# Mutating a nanobody against a PqqD family protein

The surface this nanobody covers, on a PqqD family protein from Sphingomonas sp., runs from a set of strands, across a loop carrying an aspartate, to helices with several hydrophobic side chains. All structures and binding outcomes here are computational estimates, and none has been measured.

Target sequence: MPLLGRPGTTREGRNRMLALSSRVVRAHEPLSTEVHGETIMMDSQLGRYVNLDGVATAIWRELAEPIDVATLCDRLQARYAGDSETIRRDVLAFAAQLIENGLVRELD

Starting nanobody: QVQLVESGGGLVQPRGSLRLSCAASGFLFFATSMSWYRQAPGKEREMVSTIGALGGITNYSDSVKGRFTISRDNAKNTVYLHMNSLKPEDTAVYYCNANLLGLNPWGQGTQVTVSS

Numbering is sequential along each chain rather than by an antibody scheme. Each mutant is made from the best design so far, and mutated residues always belong to the binder.

## Phe30 to Gly and Ser33 to Leu

In CDR1, Phe30 rests against target Phe94, Gln97 and Leu98, while Ser33 hydrogen-bonds to target Asp53. Replacing both is predicted to impair binding. No reliable pose emerges, perhaps because a ring and a hydroxyl disappear together.

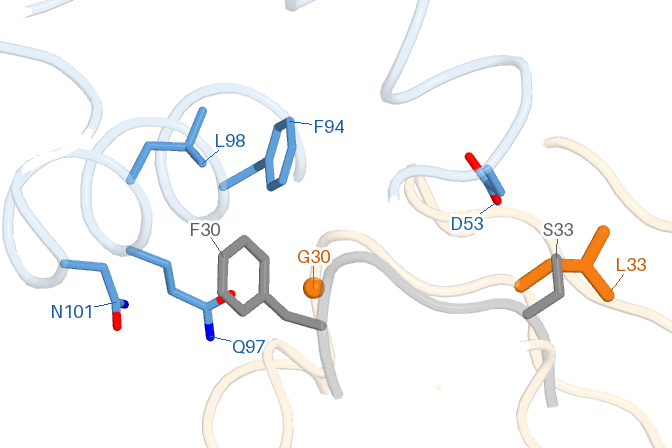
Phe30 to Gly and Ser33 to Leu, with old side chains gray, new ones orange, and target residues including Asp53 and Phe94 blue. The close-ups each come from a single predicted structure, whose polar contacts are dashed; some don't hold up in repeat predictions, and the text doesn't count them.

## Gly26 to Gln and Ala31 to Lys

Gly26 makes a backbone hydrogen bond to target Arg48. Ala31 pairs backbones with target Asp53 and touches Phe94. Predicted binding is greatly reduced, with no dependable pose. Lysine may be too long for alanine's space, though either mutation could be responsible.

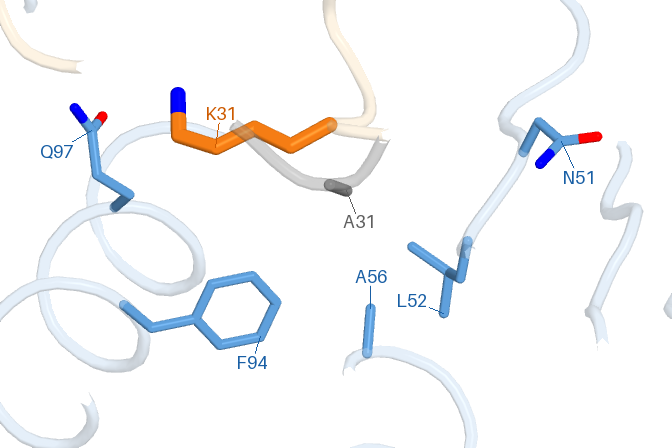
Ala31 to Lys, overlaid on the earlier pose near target Leu52 and Phe94.

## Phe30 to Thr and Leu54 to Gln

Both old residues touch target Phe94, and Leu54, in CDR2, also meets target Val55, Ile59 and Asp90. The pair is computed to be unfavorable. Placement is uncertain, but polar side chains plausibly suit this greasy patch poorly.

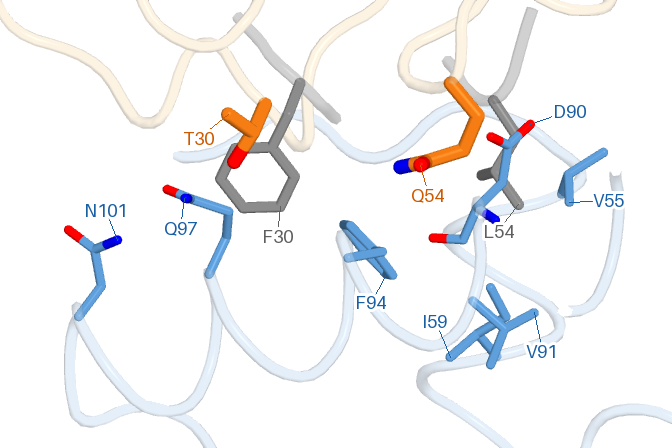
Phe30 to Thr and Leu54 to Gln beside target Val55, Ile59 and Phe94.

## Leu54 to Trp

Here Leu54 changes alone, in its seat between target Val55, Ile59 and Phe94. Predicted binding is reduced, and the mutant finds no convincing pose. Tryptophan is also hydrophobic, so size and shape probably matter here.

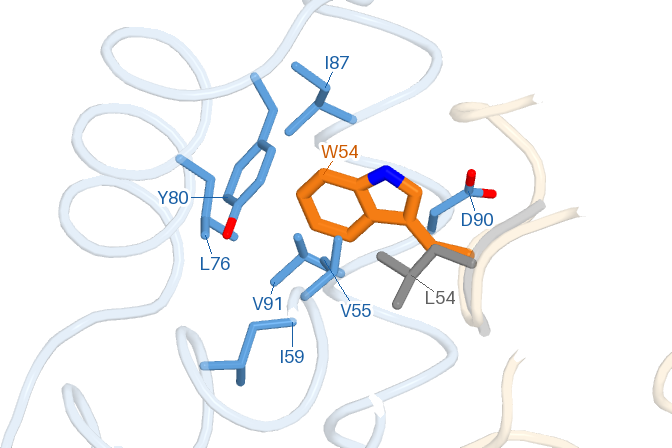
Leu54 to Trp among target Val55, Ile59, Tyr80 and Ile87.

## Phe30 to Tyr

This mutation adds a hydroxyl to the ring lying on target Phe94, Gln97 and Leu98. Predicted binding is essentially unchanged, so phenylalanine stays. Tyrosine keeps those contacts and hydrogen-bonds to target Asn101, a bond that may only repay the cost of displacing water.

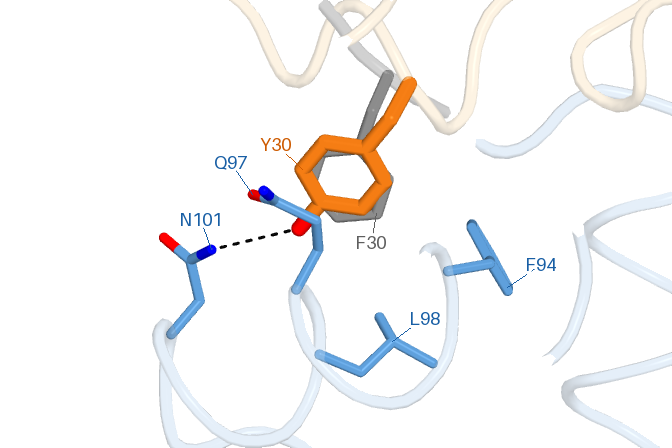
Phe30 to Tyr with target Phe94, Gln97, Leu98 and Asn101.

## Gly26 to Pro and Leu54 to Arg

Gly26 bonds through its backbone to target Arg48, and Leu54 nestles against the target's helices. This mutant is computed to be strongly unfavorable and cannot be placed reliably. Proline may strain CDR1, or arginine may bring charge into nonpolar surroundings.

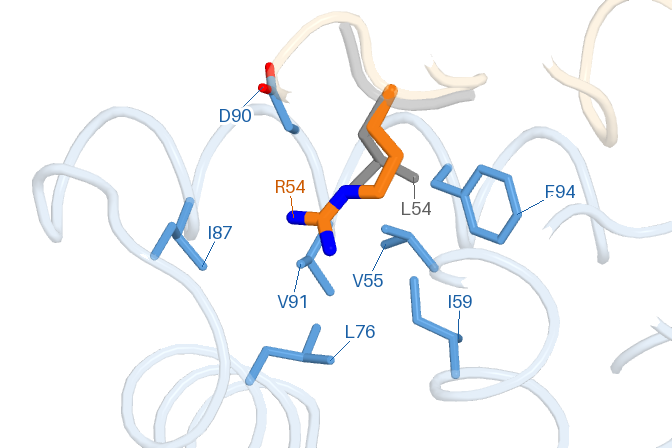
Leu54 to Arg, overlaid on the earlier pose near target Val55, Ile59 and Asp90.

## Leu28 to Lys and Phe30 to Leu

Leu28 touches target Val50 and Asn101, while Phe30 covers target Phe94 and Leu98. Predicted binding is sharply reduced. Without a trustworthy pose, the added charge and the missing ring are both suspects.

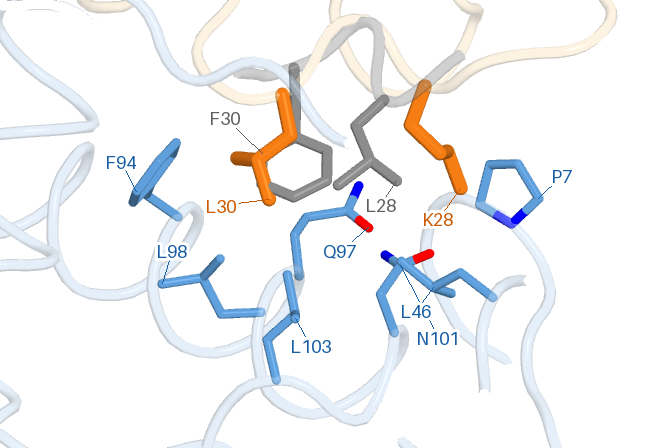
Leu28 to Lys and Phe30 to Leu, overlaid on the earlier pose near target Phe94 and Asn101.

## Gly102 to Leu

Gly102, in CDR3, has no lasting contact with the target. Leucine is predicted to improve binding and is carried forward. It lies against target Ile40 and Tyr49 and makes a backbone hydrogen bond to the latter. Binder Thr32 also gains a bond to target Asn51, and binder Leu101 reaches target Val35. Covering more nonpolar strand surface likely helps.

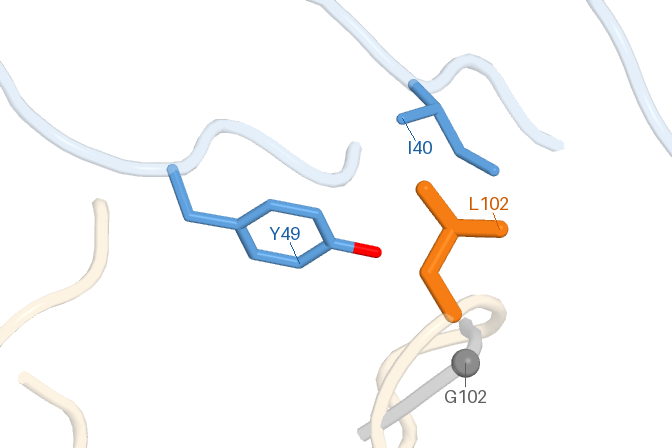
Gly102 to Leu beside target Ile40 and Tyr49.

## Leu102 to Pro

The new Leu102 spans target Ile40 and Tyr49. With proline, predicted binding is reduced. Only the Tyr49 contact survives at this position, and binder Ala31 and Thr32 lose contacts too, suggesting that the short, rigid ring covers less and shifts the binder.

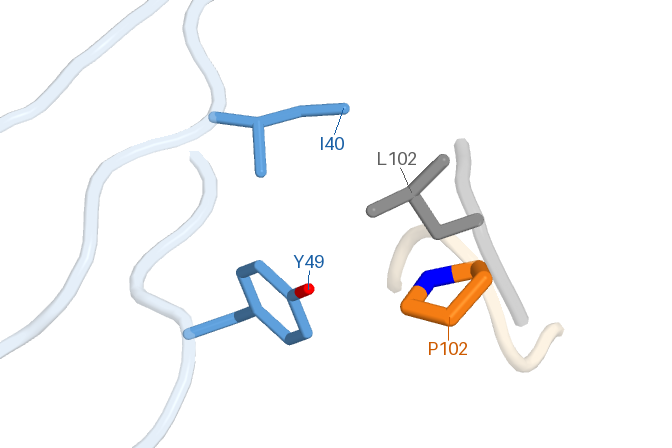
Leu102 to Pro beside target Ile40 and Tyr49.

## Phe27 to Gln and Phe30 to Ile

Phe27 leans on target Tyr49, and Phe30 on target Phe94, Gln97 and Leu98. Exchanging both is computed to be highly unfavorable. Gln27 hydrogen-bonds to target Arg48, Ile30 trades target Leu98 for Ala93, and CDR3 loses backbone bonds to the strands. The new contacts apparently cannot replace aromatic packing.

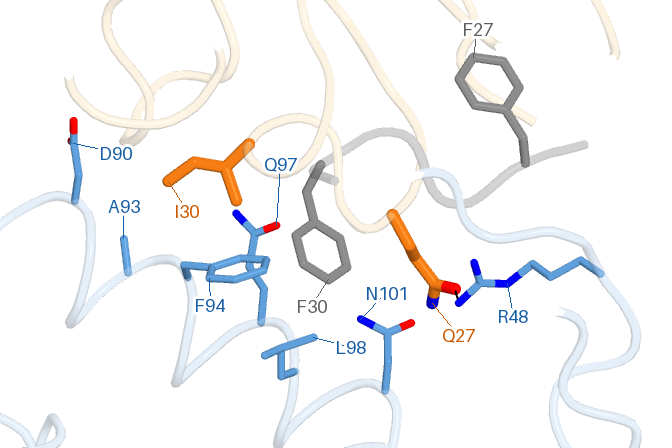
Phe27 to Gln and Phe30 to Ile with target Arg48, Ala93 and Phe94.

## Thr32 to Val and Ala53 to Ser

Thr32 hydrogen-bonds to the backbone of target Asn51, and the backbone of Ala53 bonds to target Asp53. Predicted binding is improved, and both mutations join the best design so far. Val32 rests on target Asn51, while Ser53 adds a side-chain bond to target Asp53. Binder Ile57 reaches target Tyr80, although binder Leu102 loses its backbone bond. Either mutation could supply the gain.

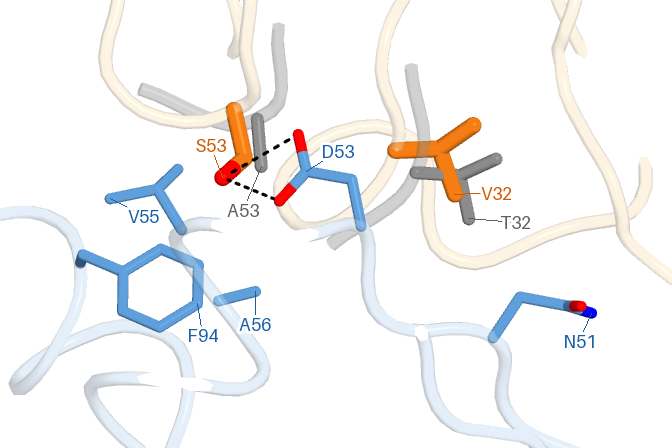
Thr32 to Val and Ala53 to Ser near target Asn51 and Asp53.

## Gly55 to Leu

Gly55, in CDR2, only grazes target Asp90. Leucine is predicted to improve binding greatly and is kept. It contacts target Val55, Tyr80, Ile87 and Asp90, with a backbone hydrogen bond to Asp90. It probably fills a hydrophobic hollow that glycine leaves empty.

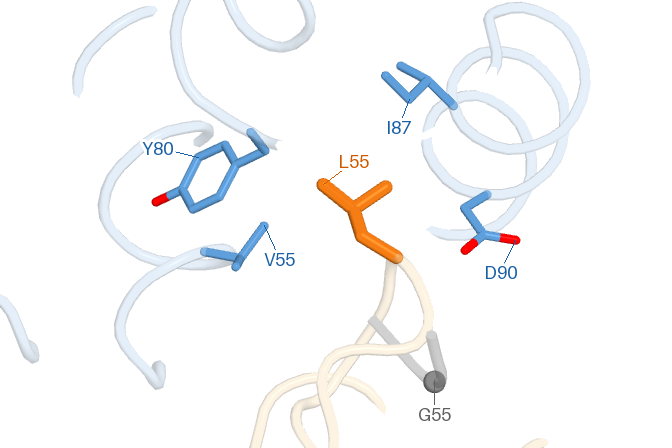
Gly55 to Leu among target Val55, Tyr80, Ile87 and Asp90, with the old binder overlaid on the new pose.

## Leu102 to Ile

Leu102 still sits on target Ile40 and Tyr49. Its isomer leaves predicted binding about the same, and leucine stays. Isoleucine touches the same residues, so this patch seems tolerant of different branching.

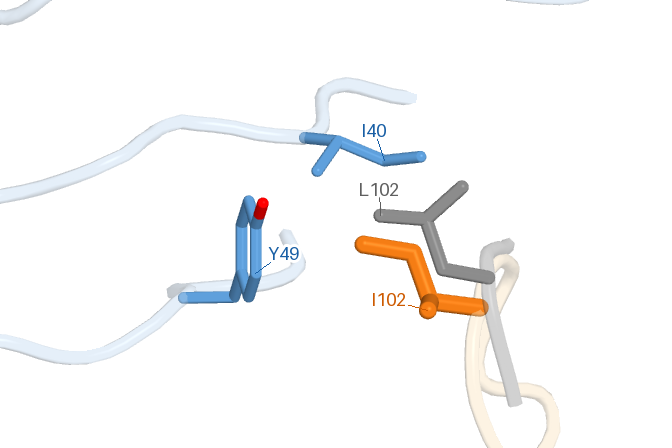
Leu102 to Ile beside target Ile40 and Tyr49.

## Leu101 to Pro

Leu101 contacts target Val35, Glu38, Thr39 and Ile40, and its backbone bonds to target Asn51. Proline is computed to be roughly neutral and is not adopted. It retains only the Ile40 contact, so the contacts do not explain this tolerance.

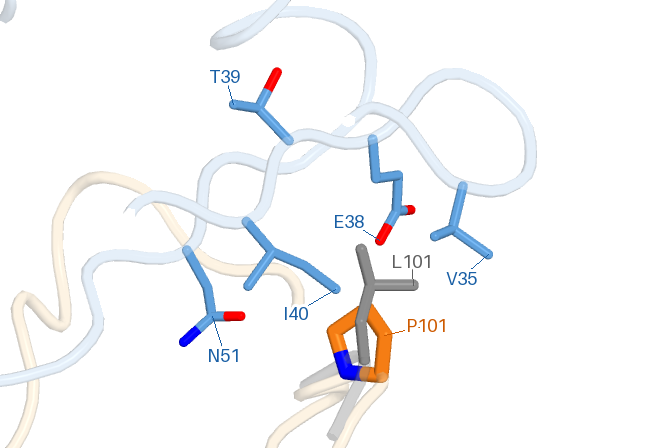
Leu101 to Pro with target Val35, Glu38, Ile40 and Asn51.

## Leu103 to Gly and Asn104 to Asp

Neither CDR3 residue consistently touches the target. Predicted binding is practically unchanged, and the originals remain. The replacements make no stable contact either, which probably explains the indifference.

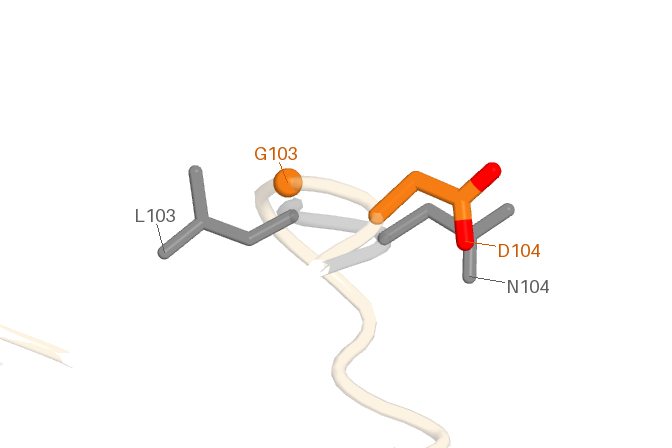
Leu103 to Gly and Asn104 to Asp, with no target residue close enough to draw.

## Val32 to Arg and Leu100 to Gln

Both old side chains lie against target Asn51. The pair makes little difference to predicted binding and is set aside. Arg32 forms a salt bridge with target Glu38, but Gln100 only brushes Asn51, and binder Ser33 loses a bond to target Asp53. Gains and losses may cancel.

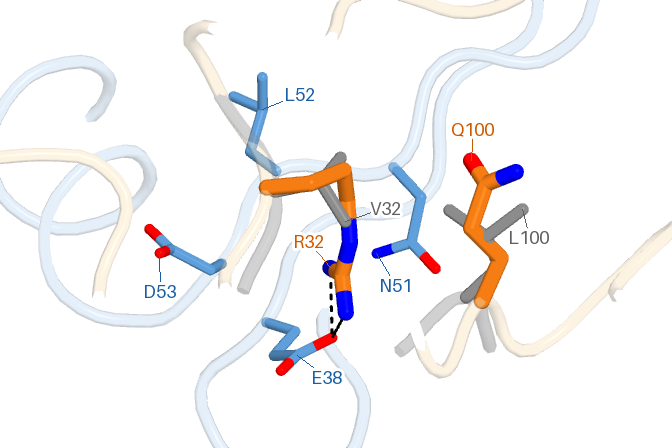
Val32 to Arg and Leu100 to Gln near target Glu38, Asn51 and Asp53.

## Phe30 to Lys and Leu54 to Tyr

Phe30 and Leu54 share the helical surface around target Phe94. These mutations are predicted to impair binding severely, leaving no credible pose. Charge at position 30, bulk at 54, or both may disrupt the fit.

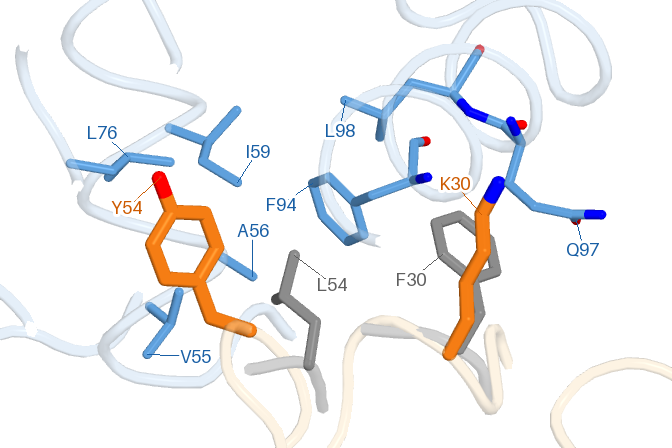
Phe30 to Lys and Leu54 to Tyr, overlaid on the earlier pose near target Ile59, Phe94 and Leu98.

## Ser53 to Ala

Ser53 bonds to target Asp53 through both backbone and hydroxyl. Restoring alanine leaves predicted binding about level, and serine stays. The backbone bond persists while the hydroxyl bond and some neighboring contacts go, suggesting that the hydroxyl is dispensable in this design.

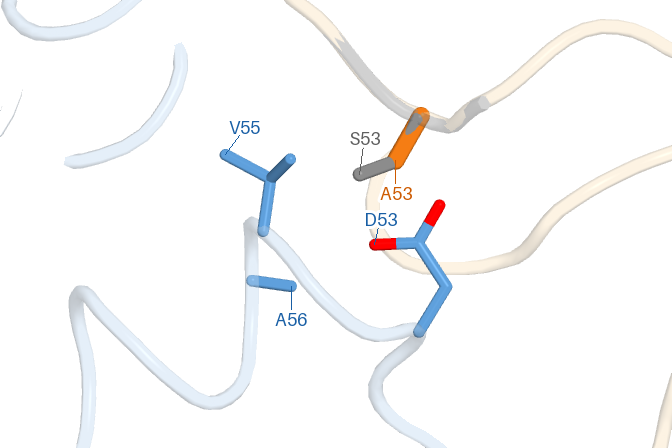
Ser53 to Ala near target Asp53, Val55 and Ala56.

## Leu55 to Asn

Leu55 is tucked against target Val55, Tyr80, Ile87 and Asp90. Asparagine, similar in size but polar, is computed to be strongly unfavorable. It keeps the backbone bond to Asp90 and loses the packing, which points to hydrophobic contact as leucine's main contribution.

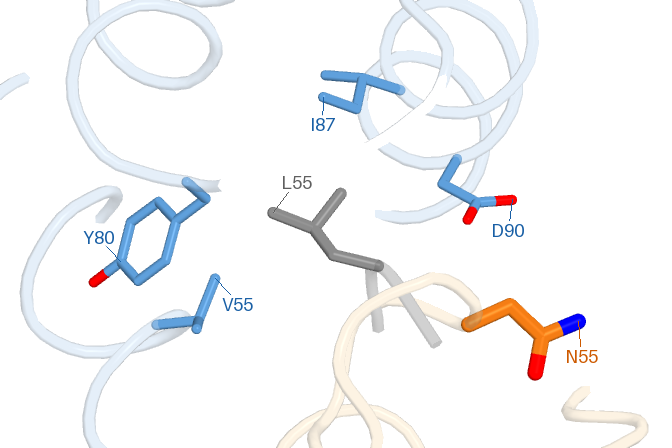
Leu55 to Asn among target Val55, Tyr80, Ile87 and Asp90.

## The resulting design

The overall best design carries Thr32 to Val, Ala53 to Ser, Gly55 to Leu and Gly102 to Leu. Its predicted binding is greatly improved over the start, and its interface is modelled with confidence.

Final nanobody: QVQLVESGGGLVQPRGSLRLSCAASGFLFFAVSMSWYRQAPGKEREMVSTIGSLLGITNYSDSVKGRFTISRDNAKNTVYLHMNSLKPEDTAVYYCNANLLLLNPWGQGTQVTVSS

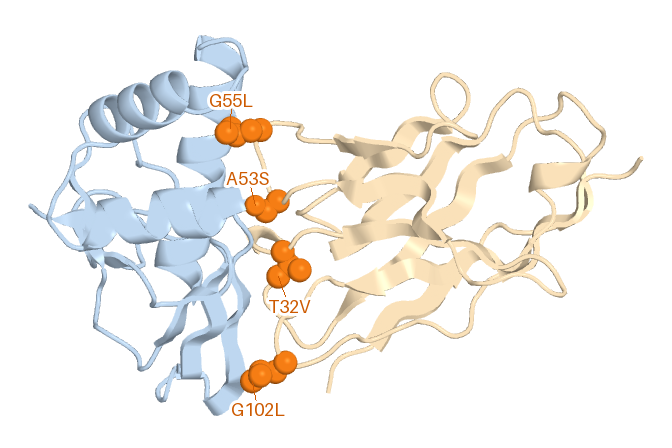
The final complex, with the target pale blue, the binder pale orange and the side chains that differ from the start as orange spheres.

On the target's helices, the predictions favor well-fitted hydrophobic side chains. The clearest case is binder Leu55 against target Val55, Tyr80 and Ile87, where glycine and asparagine fare far worse. Next door, binder position 54 prefers leucine to bulky tryptophan. Position 30 accepts phenylalanine or tyrosine over target Phe94 and Leu98. Every mutant lacking that ring loses ground, although each also carries another mutation.

In the middle, binder Ala31, Ser33 and Ser53 hydrogen-bond to target Asp53, so small residues that let the backbone approach seem suitable. On the strands, the predictions favor leucine or isoleucine at binder position 102, covering target Ile40 and Tyr49, while binder positions 101, 103 and 104 tolerate the changes tried.

The predictions argue against glycine or proline at binder position 102, polarity at 55 and, less certainly, polar or charged replacements for the ring at 30 and the leucine at 54. An added hydrogen bond or salt bridge is no guarantee of progress: the clearest predicted gains come from covering nonpolar target surface.